Client: The target is a TIGR02996 domain-containing protein: MTHPTRFLQTILDRPDDDLPRLHYANWLDGCGNPLGEFIRLQCLLAQNPQPQPRHERRAQELLAQHQCFWSHALSGRIEWCSFRRGFIEEIALTDRQLVEHAAELFRYAPVLDLHLEWTGVRLDRLPELPGVQHTLFLDLSSQGLGNGAIERLAEAPLLAQVHGLNLSSNLLEDEGLEAIYDSPHAGNLRELYVSDNPVTDDGVRRLVMAPIVERLEVLDMRFTQVSQEGIDALQRGMRGTVFV

The starting minibinder is: MDDEILEYVARLRRRGWHAFPENDYAYFYSDNDDRYGVLARLPDGFKVTNFRDGEEREQELDRAQFEALLRRLRR

A model of the two together, with the target as the first chain:
Amino acid sequence: MTHPTRFLQTILDRPDDDLPRLHYANWLDGCGNPLGEFIRLQCLLAQNPQPQPRHERRAQELLAQHQCFWSHALSGRIEWCSFRRGFIEEIALTDRQLVEHAAELFRYAPVLDLHLEWTGVRLDRLPELPGVQHTLFLDLSSQGLGNGAIERLAEAPLLAQVHGLNLSSNLLEDEGLEAIYDSPHAGNLRELYVSDNPVTDDGVRRLVMAPIVERLEVLDMRFTQVSQEGIDALQRGMRGTVFV
Amino acid sequence: MDDEILEYVARLRRRGWHAFPENDYAYFYSDNDDRYGVLARLPDGFKVTNFRDGEEREQELDRAQFEALLRRLRR
């Protein structure tokens, strides 16, 4: 299923705002398209801390009935996708699938969250692909990435647009973590996930004093070698949450 | 069994975790056998206890913090 460019663009321009989505849902209702109801339900469910079971059931029914049609253009080009607030915002694919299919994928979905299976494409070259500039969350977890690959990511202009970065379950050591938080491109980074990496108190010693710590809303340090003292020092510097 | 705990178990399973409910707790773990977590409901939020290699870390999260953690949990 394709979305009219004018609606897709307004969603991408204001990704945190439900209003462009609800405007499109109104237009879809006028066309008799069941996606309109689905958009409203997912927006409602996303805003409600205590969702009513009937709304969850109805959204799931619509997804079960229509997900094959709604995601058809992505079929065979990605590993999986998920719908958020009515749209395919999150996809998982290999770096090779991304290189091959980027133009098609980003024409059909307002993708904001990108999960990459890394097979060797240079991470600093990803911004050359059409549509990648809209990525707000980059997930590179469980890819066997070491400090060298992460240092190349830290040099990449891609990082400048990303507000959430997941490097969990890699081979990231203190040097790699430091490359990220010292990067001149990390100015928009608000969420950093580094759980299950061999990071120590040495890796976070300078982070406590780095400008990024005031900007971080989330820092995931679960299953690292960082001591409780290191965690407490980070938490004192952050307005956001350190996960332990 | 608490319906909210059951819903979070379902959400964890959709995110690729192995998860199951027991009493008023949710247990969750990845294919990596050396780490897992326990979720317990509190009046104002949640208590998350993470385990690895006999080491235990416990943290209380409000609902917004807990939702942020769940949104980004991947195996």
């Amino acid at each position: 299923m394709t979305h009219p460019t004018r609606f897709l663009q307004t969603i991408l321009d204001r990704p945190d705002d439900d209003l462009p989505r609800l405007h499109y849902a109104n237009w879809l209702d006028g066309c008799g398209n069941p996606l309109g109801e689905f958009i409203r339900l997912q927006c409602l469910l996303a805003q409600n801390p205590q969702p009513q079971p009937r709304h969850e059931r109805r959204a799931q029914e619509l997804l079960a009935q229509h997900q094959c049609f709604w995601s058809h253009a992505l079929s065979g080009r990605i590993e999986w996708c998920s719908f958020r607030r009515g749209f395919i915002e999150e996809i998982a694919l290999t770096d090779r699938q991304l290189v091959e299919h980027a133009a098609e994928l980003f024409r059909y979905a307002p993708v904001l969250d990108l999960h990459l299976e890394w097979t060797g494409v240079r991470l600093d070259r990803l911004p050359e692909l059409p549509g990648v500039q809209h990525t707000l969350f980059l997930d590179l977890s469980s890819q066997g990435l070491g400090n060298g690959a992460i240092e190349r990511l830290a040099e990449a202009p891609l990082l400048a647009q990303v507000h959430g970065l997941n490097l969990s379950s890699n081979l990231l050591e203190d040097e790699g973590l430091e490359a990220i938080y010292d990067s001149p491109h990390a100015g928009n980074l608000r969420e950093l996930y580094v759980s299950d990496n061999p990071v120590t108190d040495d890796g976070v010693r300078r982070l406590v004093m780095a400008p990024i710590v005031e900007r971080l809303e989330v820092l995931d340090m679960r299953f690292t070698q960082v001591s409780q003292e290191g965690i407490d020092a980070l938490q004192r510097g952050m307005r956001g949450t350190v996960f332990v | 069994m608490d319906d909210e705990i059951l819903e979070y178990v379902a959400r964890l399973r959709r995110r690729g975790w192995h998860a199951f409910p027991e009493n008023d707790y949710a247990y969750f773990y990845s294919d990596n056998d050396d780490r897992y977590g326990v979720l317990a409901r509190l009046p104002d939020g949640f208590k998350v206890t993470n385990f690895r290699d006999g080491e235990e870390r416990e943290q209380e999260l409000d609902r917004a913090q807990f939702e942020a953690l769940l949104r980004r949990l991947r195996r």

Consultant: All structures and binding outcomes here are computed predictions, not experimental measurements.

Client: What do the binder mutations R35V and R57N do together?

Consultant: Predicted affinity decreases sharply. Binder Arg35, in a loop, forms a salt bridge with target Asp196 and lies against Phe223, while binder Arg57, on strand 5, hydrogen-bonds to the target's Val226 backbone. Shorter, neutral replacements probably lose these links, but the mutant cannot be placed reliably, and neither mutation can be blamed alone.

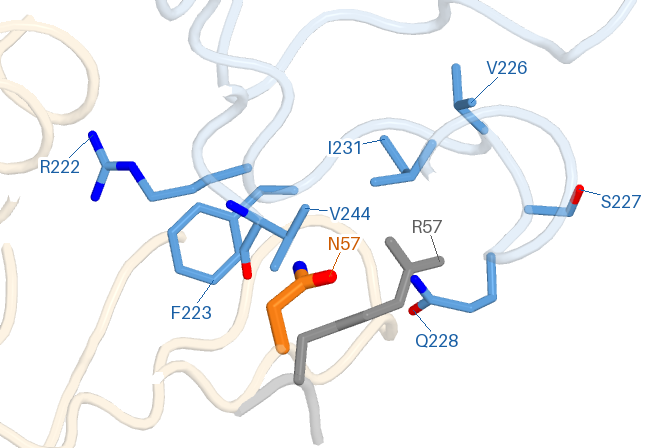
R57N overlaid near target Val226 and Val244, with the old side chain gray, the new one orange and target residues blue. Each close-up shows one of several predicted models, with close polar atoms joined by dashes; the description keeps to bonds found in a majority of the models.

Client: What about R52Q, on strand 4?

Consultant: It scores far below the incumbent, still the starting design. Binder Arg52 pairs with target Asp196, rests on Phe223 and hydrogen-bonds to its backbone. Glutamine's placement is uncertain, but it plausibly offers neither the charge for the acid nor a broad face for the ring.

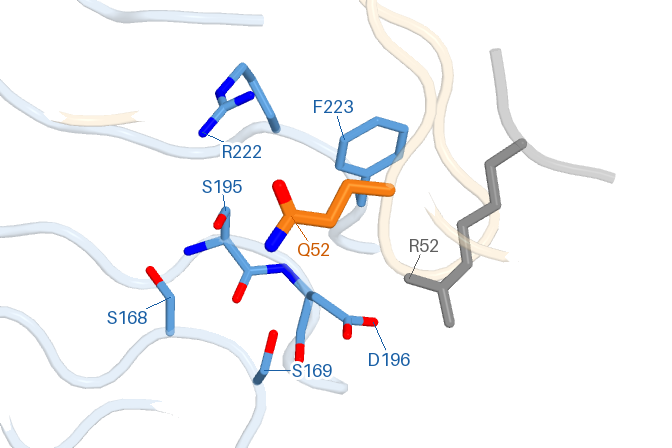
R52Q overlaid near target Asp196 and Phe223.

Client: And R71E with R74K?

Consultant: They are expected to hurt badly. Binder Arg71, on helix 2, sits near target Arg84, and binder Arg74, in the tail, pairs with target Glu90. Glutamate might relieve repulsion and lysine keeps the charge, so these contacts don't explain the loss. No dependable binding arrangement emerges.

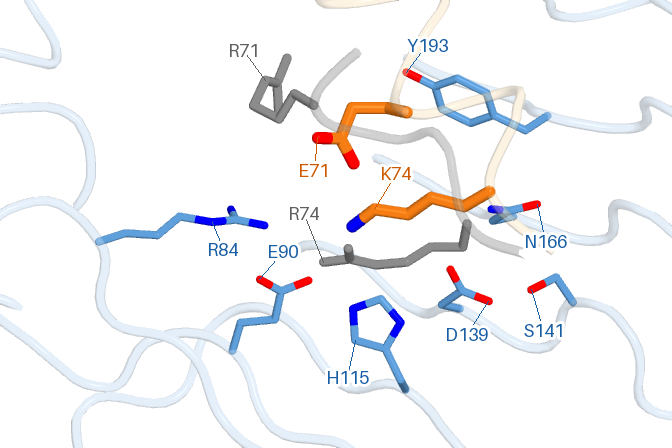
R71E and R74K overlaid near target Arg84 and Glu90.

Client: How does R15E fare, on helix 1?

Consultant: This mutant is expected to be a much weaker binder. Binder Arg15 forms a salt bridge with target Glu90. Reversing the charge probably turns attraction into repulsion, though the mutant's position is unresolved.

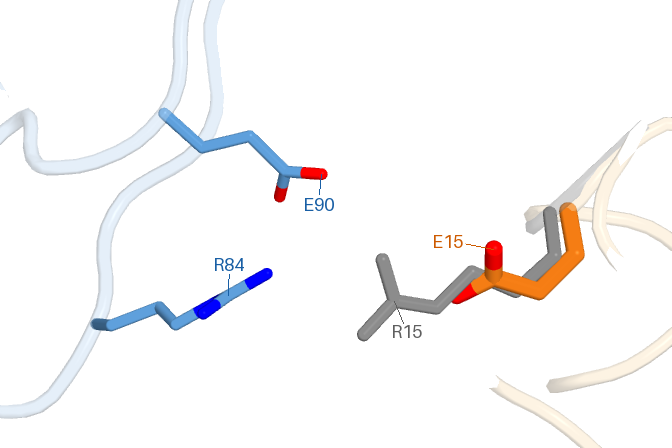
R15E overlaid near target Arg84 and Glu90.

Client: What happens with N50L and R72W?

Consultant: Predicted affinity decreases. Binder Asn50, on strand 4, touches target Phe223 and hydrogen-bonds to the Val244 backbone. Binder Arg72, on helix 2, pairs with target Asp113 and Glu191 and lies against Phe137 and Tyr193. Hydrophobic replacements may sacrifice the polar links, but their placement is unreliable and their effects inseparable.

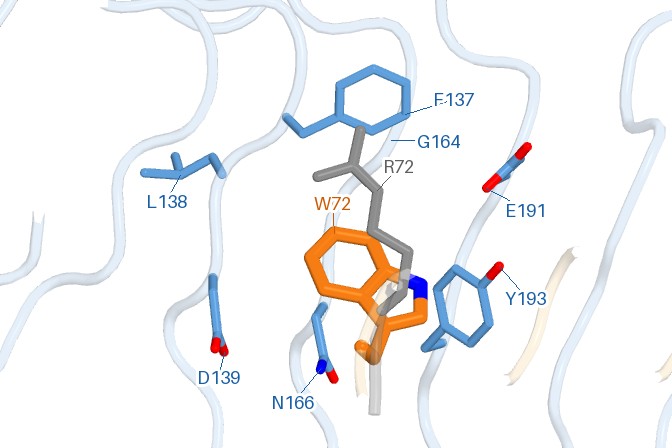
R72W near target Phe137, Glu191 and Tyr193.

Client: And Q59V, on strand 5?

Consultant: It scores far below the incumbent. Binder Gln59 hydrogen-bonds to the target backbone at Val242 and Val244. Valine's side chain cannot do that, which may be why the mutant finds no convincing fit.

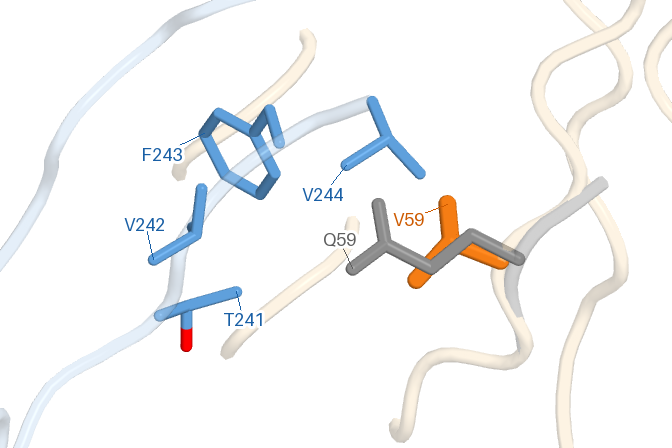
Q59V overlaid near target Val242 and Val244.

Client: What does R72T do?

Consultant: Predicted affinity is essentially unchanged, so the incumbent stays. Threonine gives up arginine's salt bridges and touches target Asn166 and Tyr193. The binder shifts: its Arg35 loses target Asp196 and Phe223, its Arg15 gains target Trp80, and its Asn50 hydrogen-bonds to target Arg222 instead of Val244. Gains and losses may cancel.

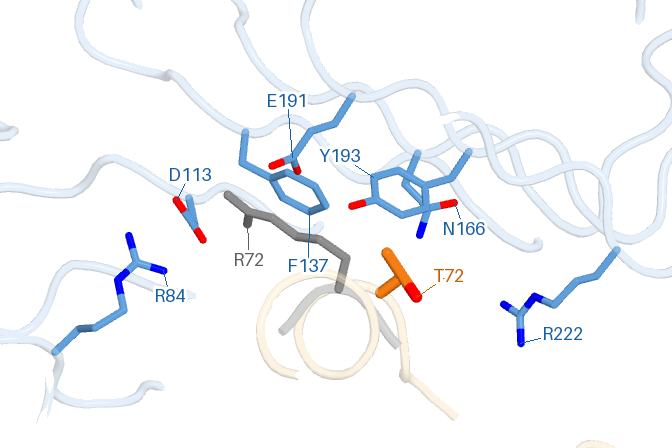
R72T near target Asp113, Asn166 and Tyr193.

Client: How about A68R, on helix 2?

Consultant: It is expected to help, and this mutant becomes the incumbent. Alanine only grazes target Tyr193, whereas arginine reaches Val218 and forms salt bridges with Glu191 and Glu217. Binder Arg72 loses its bridge to target Glu191, but engaging both acids apparently outweighs that.

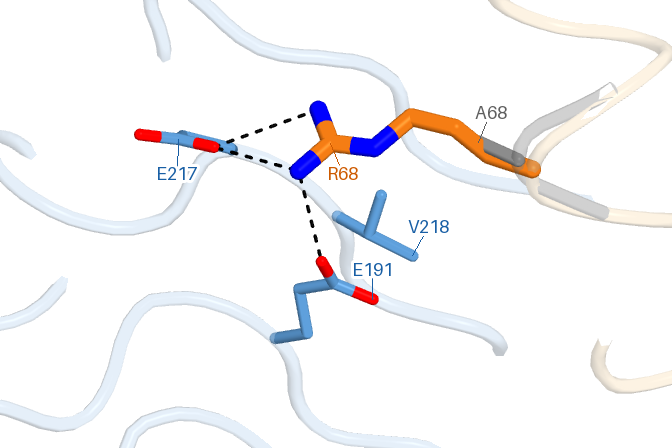
A68R near target Glu191, Glu217 and Val218.

Client: And N50V on that background?

Consultant: It scores below the incumbent. Here binder Asn50 simply rests against target Phe223, and valine has no trustworthy placement. Together with the earlier leucine mutant, this suggests that a small polar side chain fits better than a hydrophobic one.

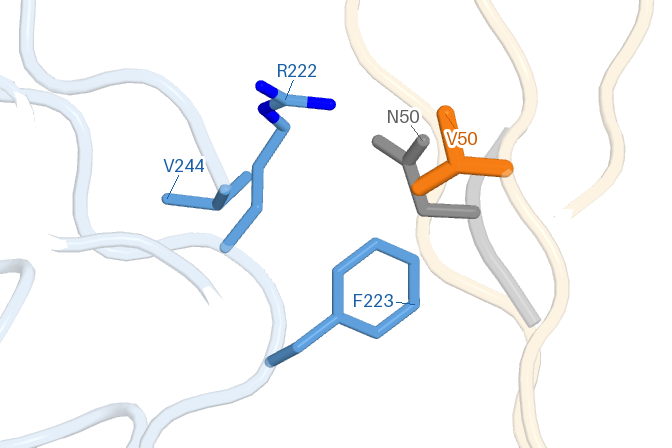
N50V near target Arg222, Phe223 and Val244.

Client: What about L69A, on helix 2?

Consultant: Predicted affinity increases, and the mutation is kept. Leucine lies against target Arg222 and Phe243. Alanine still touches Phe243, and its backbone hydrogen-bonds to Arg222, which binder Leu73 now also meets. Less bulk may let the helix settle better, despite losses that include binder Arg74's bridge to target Glu90.

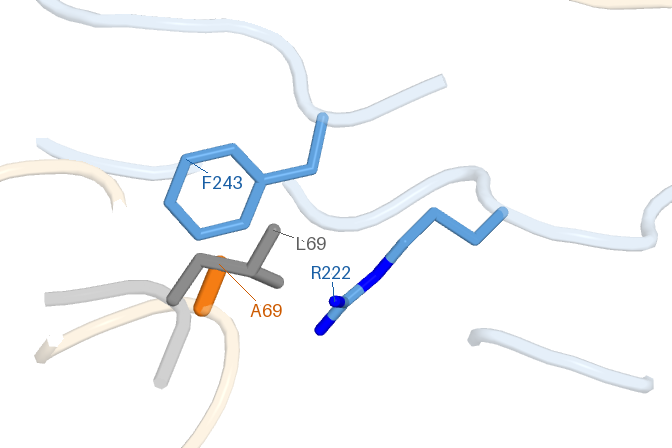
L69A near target Arg222 and Phe243.

Client: How does R71I compare?

Consultant: It is expected to hurt greatly. In this incumbent, binder Arg71 forms a salt bridge with target Asp113 and leans on Arg84 despite their like charges. Isoleucine only brushes Arg84. The missing bridge probably matters more than any repulsion relieved.

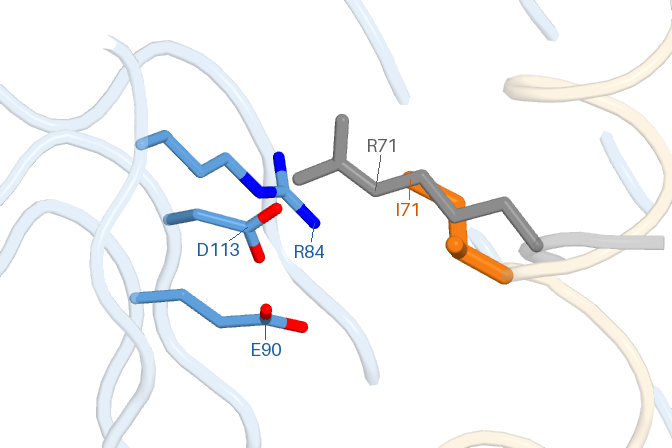
R71I near target Arg84, Glu90 and Asp113.

Client: And Y36E with R52F?

Consultant: This mutant is expected to be a stronger binder, and both mutations carry forward. Binder Phe52 gives up the bridge to target Asp196 but lies against Phe223 and Thr224. Its ring may supply the broad surface that glutamine lacks. Binder position 36, on strand 3, only skims target Phe223 before and after, so Phe52 is the likelier contributor, though nothing isolates it.

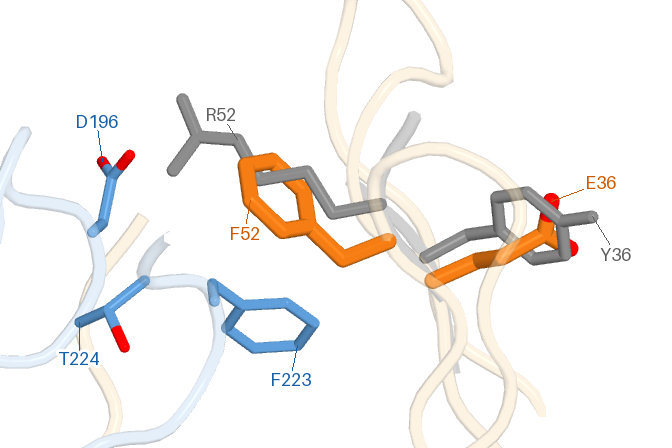
Y36E and R52F near target Asp196, Phe223 and Thr224.

Client: What do Q59R and R63F do?

Consultant: Predicted affinity decreases steeply, leaving no well-defined complex. Binder Arg63, on helix 2, touches target Pro49 and hydrogen-bonds to its backbone, a bond phenylalanine's side chain cannot make. Arginine may also be too long to reproduce binder Gln59's bonds to the target backbone. Either mutation could be responsible.

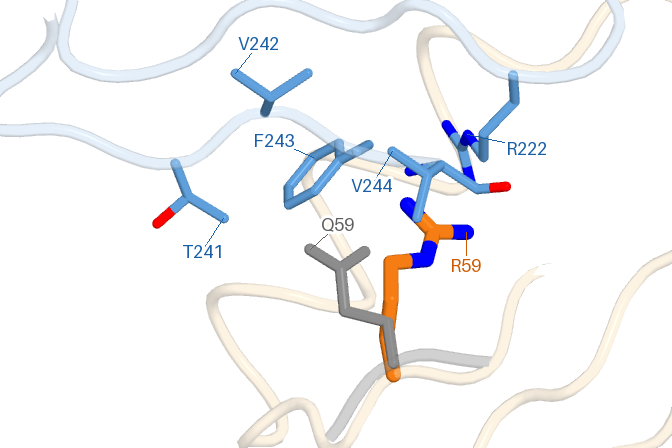
Q59R overlaid near target Val242 and Val244.

Client: How about R15H with D53N?

Consultant: The mutant scores above the incumbent and replaces it. Binder position 15 now lacks a stable target contact with either side chain, and binder Asn53, in a loop, only grazes target Gln225. Elsewhere, binder Phe28 gains target Phe223, and binder Arg75 pairs with target Asp196. The benefit may be indirect, since local contacts don't explain it.

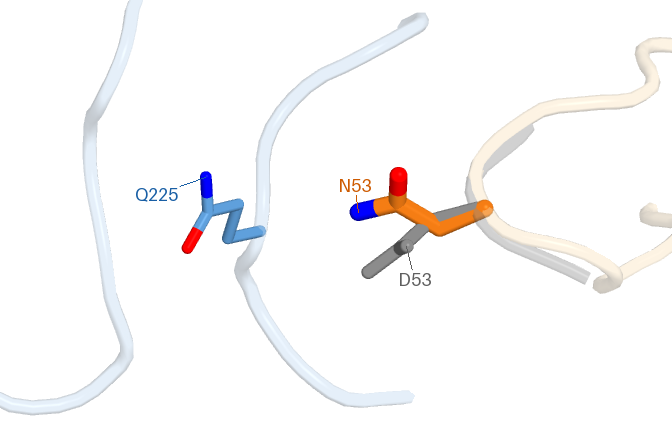
D53N near target Gln225.

Client: And R57T?

Consultant: It is expected to hurt severely. Binder Arg57 reaches the target's Val226 backbone, whereas threonine hydrogen-bonds to that of Val244. The binder's new Phe28 and Arg75 contacts also vanish, suggesting that arginine's reach steadies the wider interface.

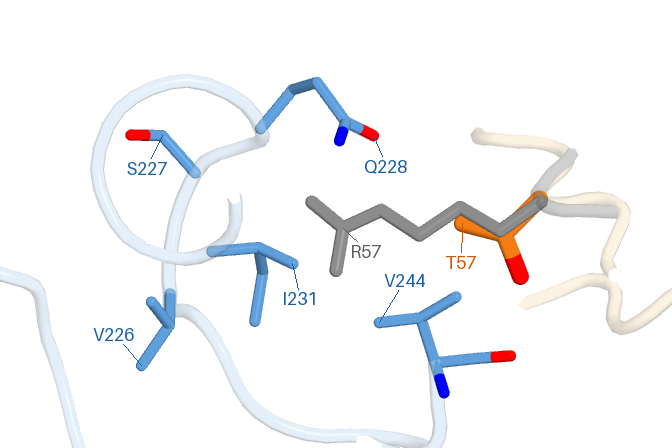
R57T near target Val226 and Val244.

Client: Which design is best overall?

Consultant: The one carrying R15H, Y36E, R52F, D53N, A68R and L69A, whose predicted affinity is far above the starting design's: MDDEILEYVARLRRHGWHAFPENDYAYFYSDNDDREGVLARLPDGFKVTNFFNGEEREQELDRAQFERALRRLRR

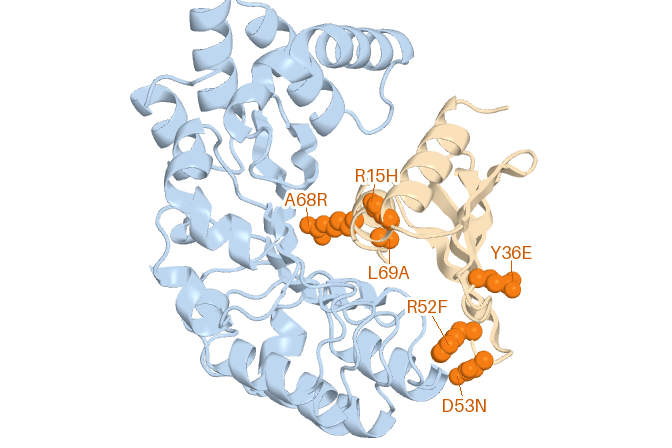
The final complex, with the target pale blue, the binder pale orange and mutated side chains as orange spheres.

Client: What does this target want from a binder?

Consultant: The predictions favor arginines facing its acids: binder Arg68 at target Glu191 and Glu217, binder Arg71 and Arg72 at target Asp113, and binder Arg35 and Arg75 at target Asp196. Around target Phe223, they favor the binder's aromatic Trp17, Phe28 and Phe52, alongside its small, polar Asn50. Binder Arg57 and Gln59 supply hydrogen bonds to the target backbone, and a small residue at binder position 69 suits target Arg222 and Phe243.

On the binder, the predictions argue against shortening Arg57, replacing Gln59, putting glutamine at 52, making position 50 hydrophobic or removing the positive charge at 71.